Substitutions in a nanobody at a greasy, strand-edged site on a thioesterase

The target was the acyl-coenzyme A thioesterase THEM4 from Mycobacteroides, a member of a class of enzymes that cut acyl groups from coenzyme A. The binder was a nanobody, numbered here sequentially along its chain. All structures and binding effects described below were inferred by computation; none was observed in an experiment.

Target sequence: MTGQFEVLPELEGGPGVIHGGVMAAIFDELQGVLGIVTQLVAVTAHLEVDYRKPIPVGATVDLACAVEGRVGRKLYTTASARIGDQLVASSQGIFVIIDPDAHYGEGAARTLGISP

Starting nanobody sequence: DVQLVESGGGLVQPGGSLRLSCAASESISSDEMVAWYRQGPGEQRELVAVIFFRNTTLYADSVKGRFTISRDNAKNMVYLLMSNLRPEDTAVYYCNRLGGDPWGQGTQVTVSS

Here is the predicted structure of the unmutated complex.
Amino acid sequence: MTGQFEVLPELEGGPGVIHGGVMAAIFDELQGVLGIVTQLVAVTAHLEVDYRKPIPVGATVDLACAVEGRVGRKLYTTASARIGDQLVASSQGIFVIIDPDAHYGEGAARTLGISP
Amino acid sequence: DVQLVESGGGLVQPGGSLRLSCAASESISSDEMVAWYRQGPGEQRELVAVIFFRNTTLYADSVKGRFTISRDNAKNMVYLLMSNLRPEDTAVYYCNRLGGDPWGQGTQVTVSS
């Protein structure tokens, strides 16, 4: 999957650059949605973020994410953030496949748009 | 609960464009994820596009560069602009919050010559 976001002023962390925690939240959301693409509900077990270059406020950031593999109940995911052709951040994730009804309660699978 | 109602579907020729609308009954928080899905005949419902936390968008690879999701919070609307439509884009299109309400009726998009 591919996408983008714009670094609005309210996303600032250090002067003129995105908050590192906001970038991590974006990566978590991107990689977490990959479970839904495969009709699976998964929760974050591990998230790594490599901050490679400053991401300035006002930049348009291009995003990509993919499932790299599955081992049992674990989904292994990757994501990247680019400004133009330049890689500015990257992420790797491990998501644990759950039964949404057991984890969140009765009816959660239908609420999340996943087959019973 | 927020109700989401799809509209804007129709019959279109290959290469044509449509804009789908997703009307919400009340304000959608900028922290809520809203997605467009589609379901073709005899197929499973698939995720097409997502709009997340302010200005973050994500697309299925099959529609990248052709479809654009957007939000107008003042009107409680989410849109899917579909361009360069292909016969394989023929489906019922649904909008929903991830973790939100039950599925709506959807809007039919048919791409045929």
């Amino acid at each position: 999957m591919t996408g983008q976001f714009e670094v609005l002023p309210e996303l600032e962390g250090g002067p003129g650059v995105i908050h590192g925690g906001v970038m991590a939240a974006i990566f978590d959301e991107l990689q977490g949605v990959l479970g839904i693409v495969t009709q699976l509900v998964a929760v974050t077990a591990h998230l790594e973020v490599d901050y490679r270059k400053p991401i300035p406020v006002g930049a348009t950031v291009d995003l990509a994410c993919a499932v790299e593999g599955r081992v049992g109940r674990k989904l292994y995911t990757t994501a990247s953030a680019r400004i133009g052709d330049q890689l500015v951040a990257s992420s790797q994730g491990i998501f644990v496949i759950i039964d949404p009804d057991a984890h969140y309660g009765e009816g959660a699978a239908r609420t999340l748009g996943i087959s019973p | 609960d927020v109700q989401l109602v799809e509209s804007g579907g129709g019959l279109v020729q290959p290469g044509g464009s449509l804009r789908l609308s997703c009307a919400a009954s009340e304000s959608i928080s900028s922290d809520e994820m809203v997605a467009w899905y589609r379901q073709g005949p005899g197929e499973q419902r698939e995720l097409v596009a997502v709009i997340f936390f302010r200005n973050t968008t994500l697309y299925a690879d099959s529609v990248k560069g052709r479809f654009t999701i957007s939000r107008d919070n003042a009107k409680n609307m989410v849109y899917l602009l579909m361009s360069n439509l292909r016969p394989e884009d023929t489906a019922v299109y649904y909008c929903n919050r991830l973790g939100g309400d039950p599925w709506g009726q959807g809007t039919q998009v048919t791409v045929s010559s």

The site posed a mixed chemical problem. Much of it was greasy: the target's Met1, Phe5, Leu30, Val33, Ile36 and Val37 offered surfaces that reward nonpolar side chains. Among them sat one acid, the target's Glu29, and alongside ran a strand, Met1 to Phe5, whose backbone could form hydrogen bonds. In the starting model the nanobody met this site mostly with its second binding loop. Its Phe52 lay against the target's Glu29 and Val33, its Thr56 against Phe5, and its Leu58 in a pocket formed by Met1, Thr2, Leu30, Val33 and Cys65. Its Thr57 and Tyr59 bonded to the strand's backbone, while Leu98, in the third loop, rested on Ile36. Each mutant below carried two substitutions, so its outcome belonged to the pair.

Phe52Ile/Thr56Gln, in the second loop, appeared strongly detrimental to predicted binding, and the best design so far stayed as it was. Before the change, Phe52 covered the target's Glu29 and Val33, and Thr56 touched Phe5. The model found no reliable placement for the mutant, so its new contacts could not be read. One possible reason is that glutamine brought a longer, polar side chain to the greasy surface of Phe5.

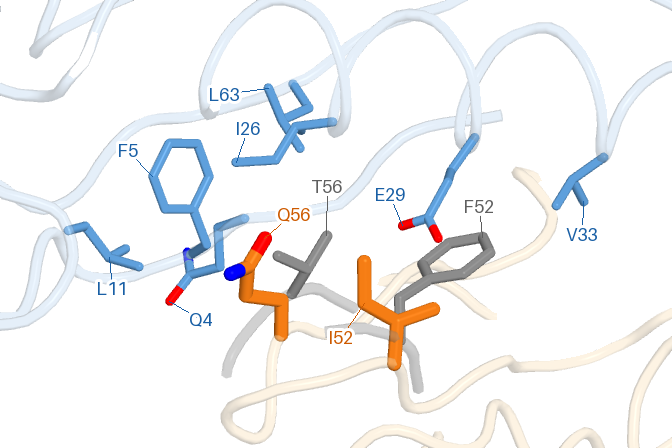
Close-up of Phe52Ile/Thr56Gln, with the old side chains in gray, the new ones in orange and the target's residues, including Phe5, Glu29 and Val33, in blue. In every panel, a dashed line is a polar contact in that particular model; the text counts only contacts that most of the models share.

As a result of Asn55Glu/Tyr59Pro, predicted affinity decreased sharply, and neither substitution was kept. Asn55 had only grazed the target's Gln4, whereas Tyr59 had paired backbone to backbone with Thr2. This mutant, too, lacked a trustworthy pose. Proline is rigid and has no backbone N–H, so it may have disturbed the pairing with the strand, though the part played by Glu55 could not be separated.

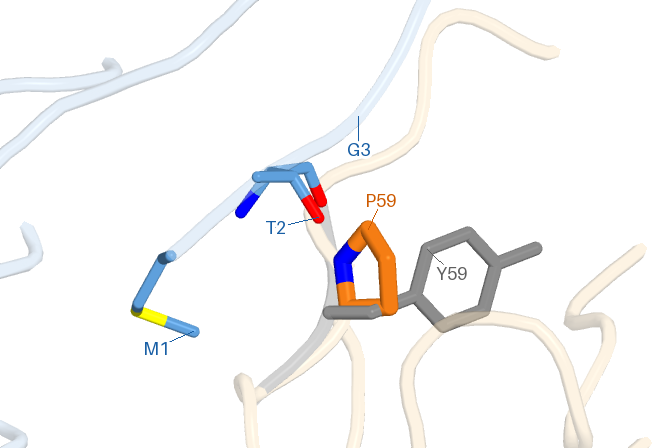
Close-up of Tyr59Pro, laid onto the earlier design's pose, near the target's Met1, Thr2 and Gly3.

By the model's reckoning, the Thr57Gln/Tyr59Trp mutant was a weaker binder than the best design so far, which was retained. Trp59 kept the backbone bond to the target's Thr2 and added packing against Thr2, Gly3 and Gln4. Gly99 and Gly100 of the nanobody also gained backbone bonds to the target's Thr111. Gln57, however, kept only its backbone pairing with Gln4 and lost the bond that the threonine side chain had made to that residue's backbone. That loss may have outweighed the gains.

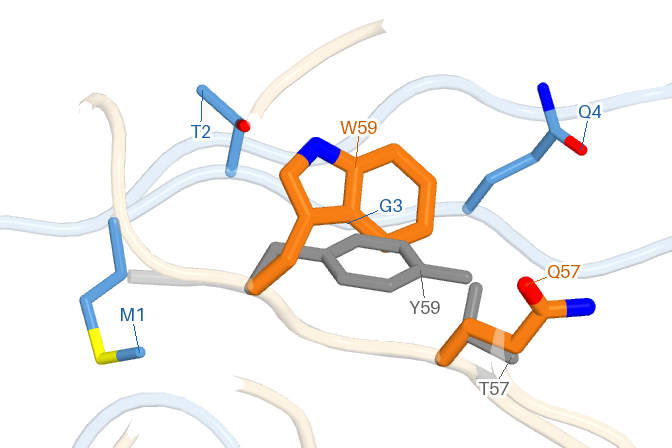
Close-up of Thr57Gln/Tyr59Trp beside the target's Met1, Thr2, Gly3 and Gln4.

Binding to the target under Phe53Leu/Thr56Asp was predicted to be impaired, so the mutant was set aside. At position 53 little changed, since both side chains made only slight contact with the target's Glu29. Asp56 still lay against Phe5, but its negative charge now sat close to that of Glu29. Repulsion between the two acids is a likely reason, even though Arg54 gained contact with the target's Ile26 and Gly100 a backbone bond to Thr111.

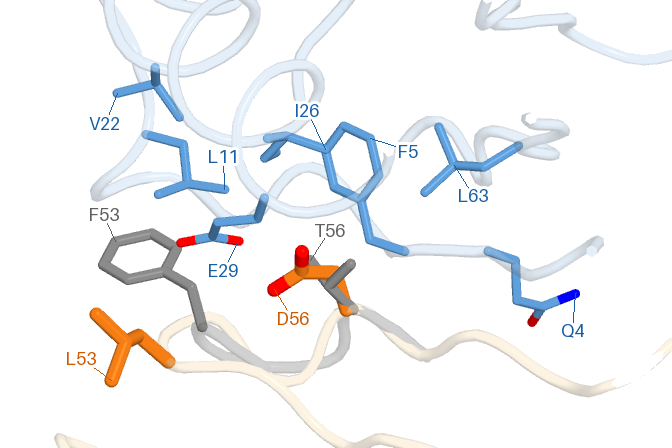
Close-up of Phe53Leu/Thr56Asp near the target's Phe5, Ile26 and Glu29.

For the Phe53Ile/Thr56Met mutant, the interface with the target was predicted to bind worse, and the best design so far did not change. Ile53, like Phe53, only skimmed Glu29. Met56 reached further than threonine, covering the target's Phe5, Ile26 and Leu63. Elsewhere, the nanobody lost Arg45's backbone bond to Gln39, Leu58's contact with Cys65 and Trp103's contact with Gly113. The longer side chain may have gained local contact at the expense of the wider fit.

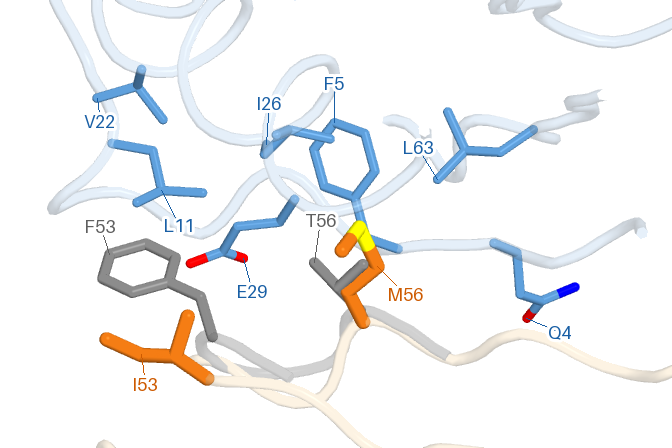
Close-up of Phe53Ile/Thr56Met near the target's Phe5, Ile26, Glu29 and Leu63.

The modeled complex suggested that Asn55His/Gly100Ser, versus the best design so far, loosened binding to the target, and the pair was not carried forward. His55 made slight contact with the target's Gln4 and Phe5, where Asn55 had touched only Gln4. In the third loop, Ser100 formed a backbone bond to Thr111 that Gly100 had lacked. Nothing visible was lost, so the contacts did not explain the result.

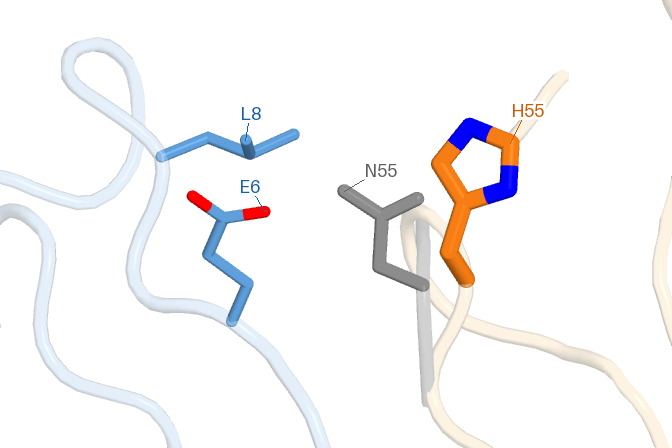
Close-up of Asn55His, with the target's Glu6 and Leu8 drawn.

Phe52Leu/Tyr59Val appeared inconsequential for predicted binding, and the best design so far was left unchanged. Leu52 still covered the target's Glu29 and Val33, and Val59 still paired with Thr2 through its backbone. The nanobody's Leu47 did lose its contact with Val37. Leucine is smaller than phenylalanine but also nonpolar, which may be why the exchange was tolerated.

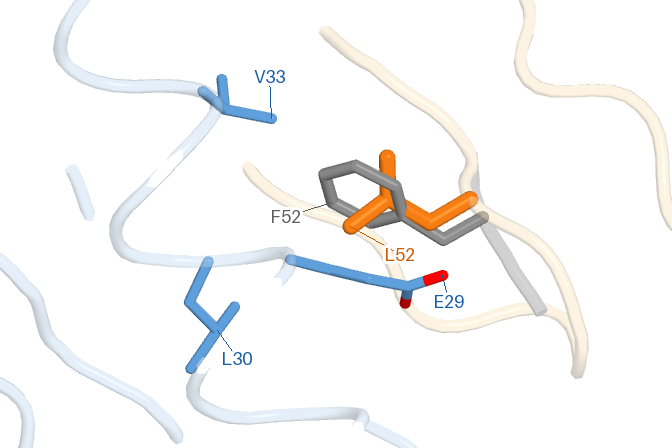
Close-up of Phe52Leu near the target's Glu29, Leu30 and Val33.

As a result of Arg54Tyr/Gly99Leu, predicted affinity increased, and this mutant became the best design so far. Arg54 had barely met the target's Glu10; Tyr54 instead lay across Leu11, Val22 and Ile26. Leu99, in the third loop, packed against the target's Tyr104 and Leu112, which Gly99 could not do without a side chain. Nearby, Phe53 now reached Ala25 and Ile26, while Phe52 exchanged Val33 for Leu30. Greater nonpolar contact is a reasonable explanation, but the two substitutions were not tested apart.

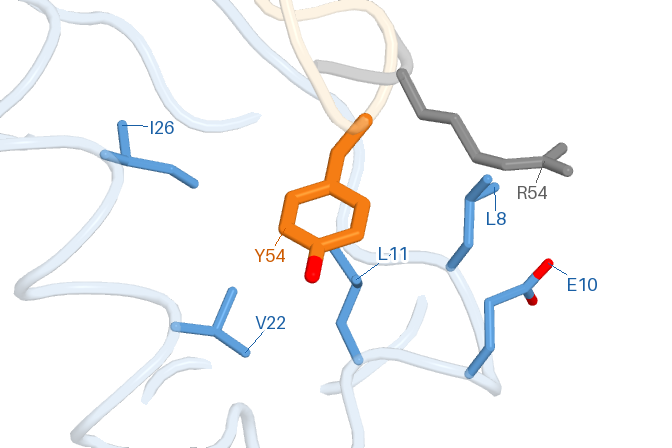
Close-up of Arg54Tyr near the target's Glu10, Leu11, Val22 and Ile26.

By the model's reckoning, the Phe53Ile/Leu58Met mutant was about as good a binder as the best design so far, which stayed in place. Ile53 kept phenylalanine's contacts with the target's Ala25, Ile26 and Glu29. Met58 held on to Met1, Thr2 and Leu30, giving up Val33 and Cys65 for Gly3 and Leu63. Asp61 lost its side-chain bond to the backbone of Met1. Both new side chains were still nonpolar, which may be why little changed overall.

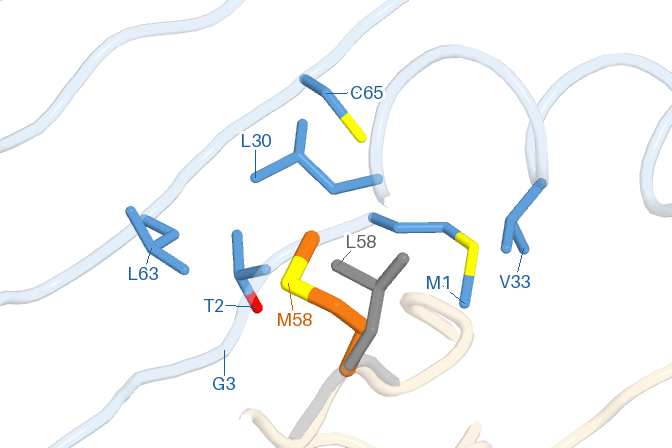
Close-up of Leu58Met among the target's Met1, Thr2, Leu30, Val33, Leu63 and Cys65.

Binding to the target under Phe53Ile/Leu99Gly was predicted to be preserved, with no gain to carry forward. Ile53 again touched the target's Ala25, Ile26 and Glu29. Gly99 gave up the packing on Tyr104 and Leu112, leaving only slight contact with Thr111 and Leu112, while the neighboring Gly100 gained a backbone bond to Thr111. That new bond may have offset the lost greasy contact.

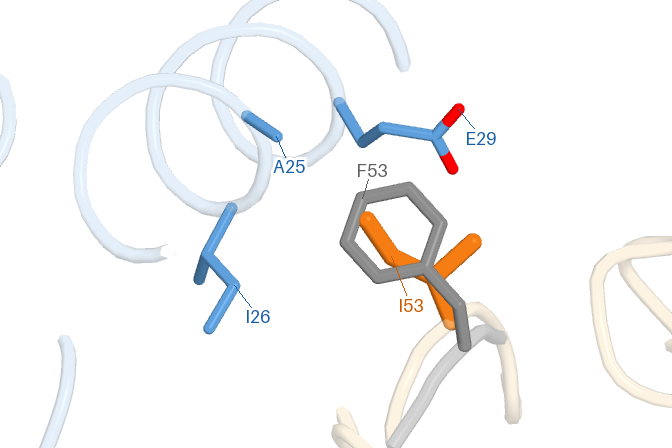
Close-up of Phe53Ile near the target's Ala25, Ile26 and Glu29.

For the Met33Arg/Thr56Val mutant, the interface with the target was predicted to bind better, and both substitutions entered the best design so far. Met33, in the first loop, had only brushed Glu29 and Val33; Arg33 formed a salt bridge with Glu29. Val56 kept threonine's contact with Phe5 and added Ile26. Phe52 and Leu98 both gained contact with the target's Val33, although Phe52 left Leu30 and Tyr54 left Val22. Opposite charges at one position and a nonpolar side chain at the other both suited their surroundings, but their shares could not be divided.

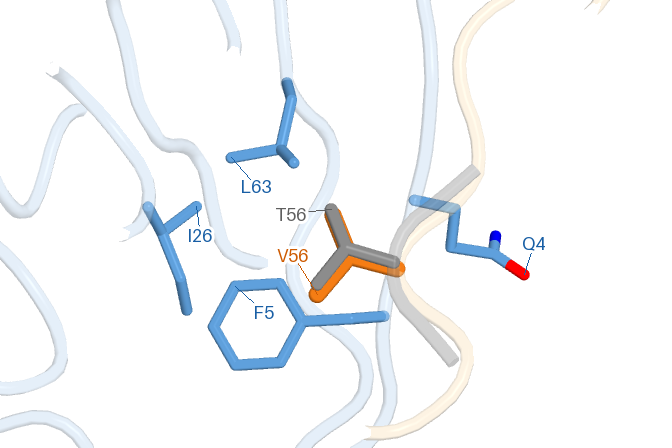
Close-up of Thr56Val near the target's Phe5, Ile26 and Leu63.

The modeled complex suggested that Phe52Thr/Leu98Met, versus the best design so far, loosened binding to the target, and the mutant was dropped. Thr52 gained a hydrogen bond to Glu29 but lost contact with Val33. Met98 held no steady contact where Leu98 had met Val33 and Ile36. Arg33 also lost its salt bridge with Glu29. Tyr54 gained contact with the target's Val22, Ala25 and Ile26, but this may not have made up for the missing charge pair and greasy contacts.

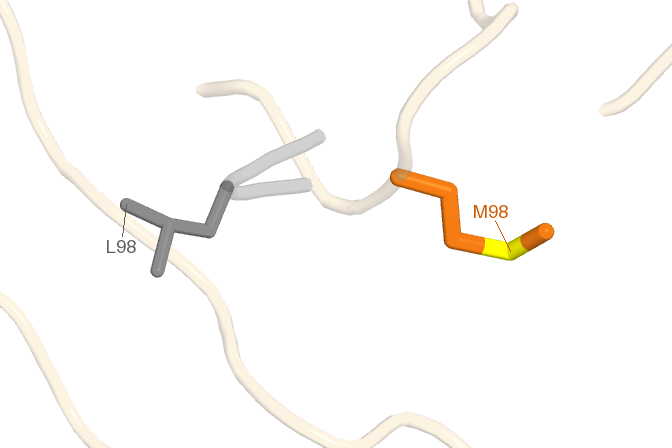
Close-up of Leu98Met, with the old binder laid onto the new pose and no target residue close enough to be drawn.

Val56Phe/Gly100Phe appeared strongly detrimental to predicted binding, so the best design so far kept Val56 and Gly100. Phe56 covered the target's Phe5, Ile26 and Glu29, one residue more than valine had, and Phe100 packed on Leu112. Yet Phe53 lost its contacts with Ala25 and Ile26. Two bulky rings may have been too large for a close fit, although which one mattered more was unclear.

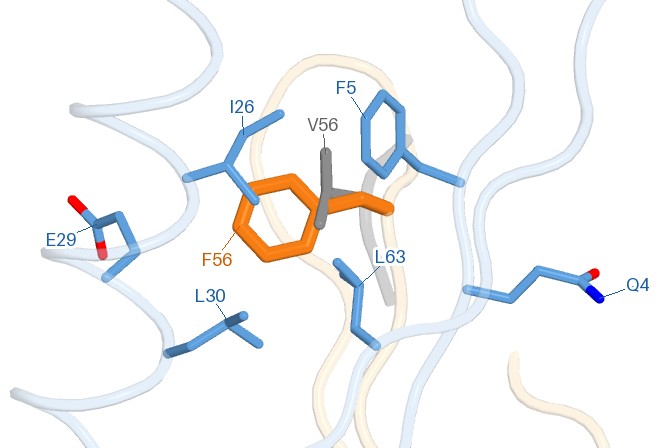
Close-up of Val56Phe near the target's Phe5, Ile26 and Glu29.

As a result of Tyr54Trp/Gly100Ile, predicted affinity roughly held, and the best design so far was not replaced. Tyr54 had been resting on the target's Glu10 and Leu11; Trp54 kept only Leu11. Ile100 still made no more than slight contact with the target, and Phe53 lost Ile26. Tryptophan preserved a broad aromatic surface at position 54, which may account for the small effect.

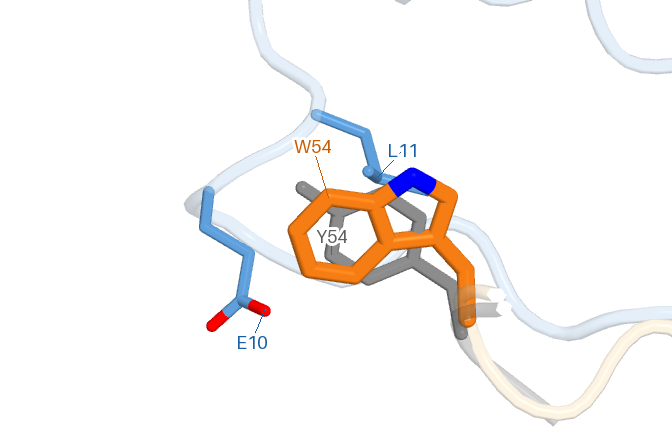
Close-up of Tyr54Trp near the target's Glu10 and Leu11.

By the model's reckoning, the Phe52Leu/Phe53Ile mutant was a stronger binder than the best design so far and took its place. Leu52 kept the contacts with the target's Glu29 and Val33, and Ile53 kept Ala25 and Glu29 while leaving Ile26. Tyr54 now reached Val22 and Ile26, although Leu98 lost Val33. Replacing two large rings with smaller nonpolar side chains may have given Tyr54 a better fit.

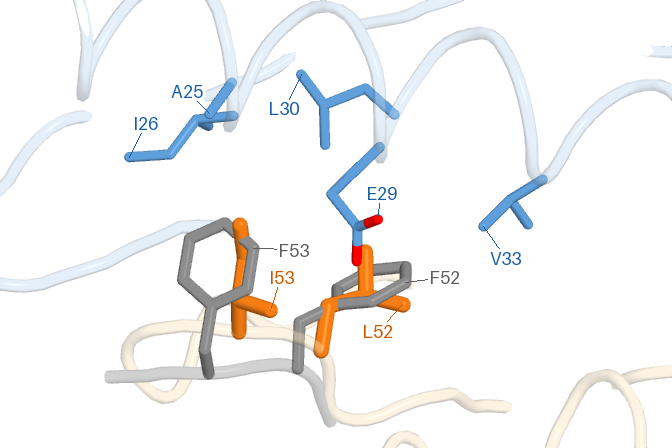
Close-up of Phe52Leu/Phe53Ile near the target's Ala25, Ile26, Glu29 and Val33.

Binding to the target under Leu52Phe/Leu99Val was predicted to be impaired, and the two leucines stayed. Phe52 returned to the same partners, Glu29 and Val33, but Ile53 lost Ala25 and Glu29, and Leu58 lost Val33. Val99 only grazed Thr111 and Leu112, where Leu99 had packed on Leu112. Leu47 gained contact with Met1. The larger ring at position 52 may have disturbed its neighbors, though the shorter side chain at 99 could also have contributed.

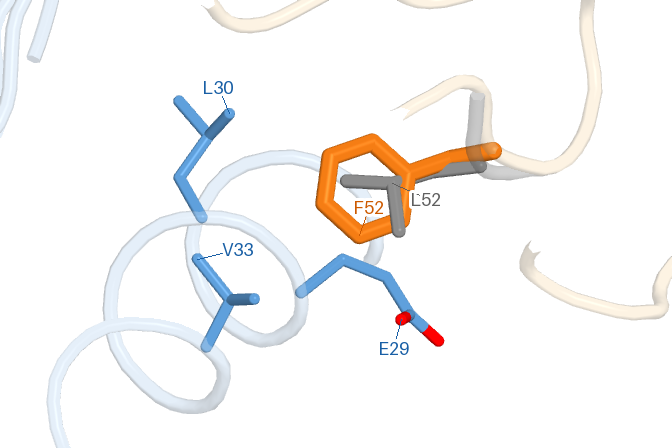
Close-up of Leu52Phe near the target's Glu29, Leu30 and Val33.

For the Tyr54Leu/Tyr59Ser mutant, the interface with the target was predicted to bind worse, and the best design so far remained. Leu54 kept the target's Leu11 and Ile26 but lost Val22. Ser59 kept the backbone pairing with Thr2 and even added a side-chain bond to that residue's backbone. Ile53 lost Ala25, and Leu58 lost Val33. The loss of the broad aromatic ring at position 54 is a plausible cause.

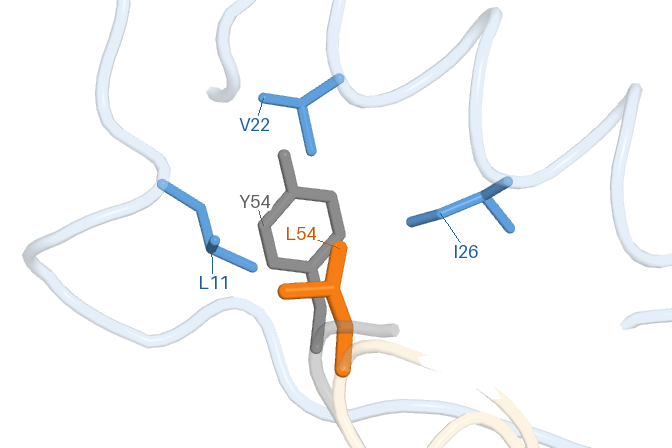
Close-up of Tyr54Leu near the target's Leu11, Val22 and Ile26.

The modeled complex suggested that Tyr54Phe/Leu99Gly, versus the best design so far, made little difference to binding to the target, so neither substitution was adopted. Phe54 kept all three of tyrosine's partners, Leu11, Val22 and Ile26. Gly99 only skimmed Leu112. Phenylalanine is tyrosine without the hydroxyl, so the aromatic ring seemed to matter more here than that polar group.

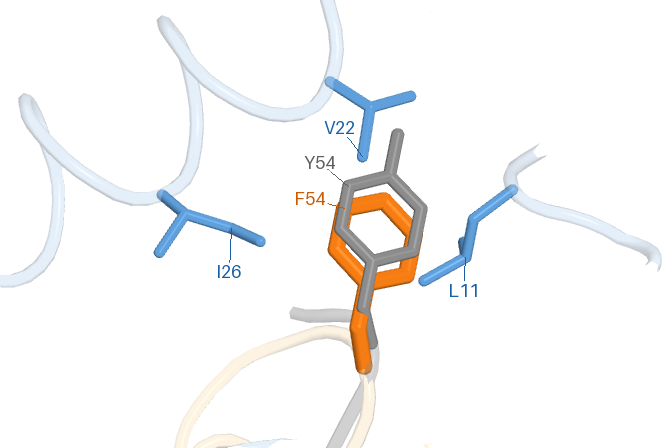
Close-up of Tyr54Phe near the target's Leu11, Val22 and Ile26.

The overall best was therefore the Phe52Leu/Phe53Ile mutant, which also carried Met33Arg, Arg54Tyr, Thr56Val and Gly99Leu from earlier rounds. It was predicted to bind far better than the starting nanobody.

Final nanobody sequence: DVQLVESGGGLVQPGGSLRLSCAASESISSDERVAWYRQGPGEQRELVAVILIYNVTLYADSVKGRFTISRDNAKNMVYLLMSNLRPEDTAVYYCNRLLGDPWGQGTQVTVSS

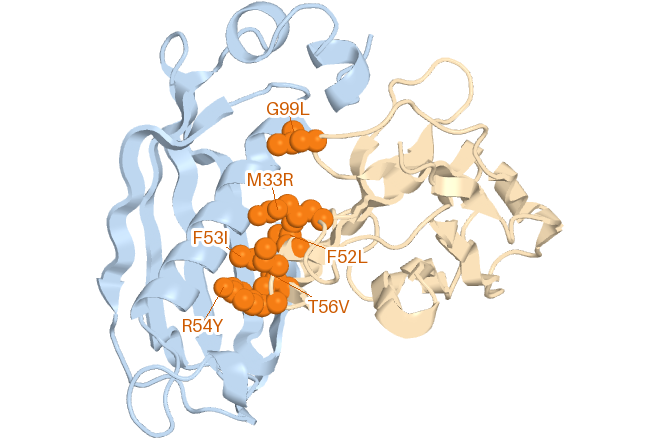
The whole final complex, with the target in pale blue, the nanobody in pale orange and the side chains that differ from the start as orange spheres.

What this target wanted, according to the predictions, was a mostly nonpolar second loop with one well-placed positive charge beside it. Because substitutions always came in pairs, these lessons are leanings rather than proofs. At position 33, they favored arginine, facing the target's Glu29. At 52, they favored leucine over threonine or isoleucine, and over phenylalanine once the neighboring residues had changed. Isoleucine served well at 53. Position 54 called for an aromatic side chain over Leu11, Val22 and Ile26: tyrosine, phenylalanine and tryptophan were all predicted to do well, while leucine appeared in a weaker mutant. Position 56 favored compact, nonpolar valine; the mutants with glutamine, aspartate, methionine or phenylalanine there all fared worse.

Along the target's strand, the predictions favored keeping Thr57, whose backbone and side chain both bonded to Gln4, and a residue at 59 that could pair with Thr2, which made proline a poor choice. Position 58 needed a nonpolar side chain, leucine or possibly methionine. In the third loop, Leu98 was best kept, Leu99 seemed helpful but dispensable, and Gly100 was safer than phenylalanine. Above all, the predictions advised against adding negative charge near Glu29, and against assuming that a larger side chain with more contacts would bind better.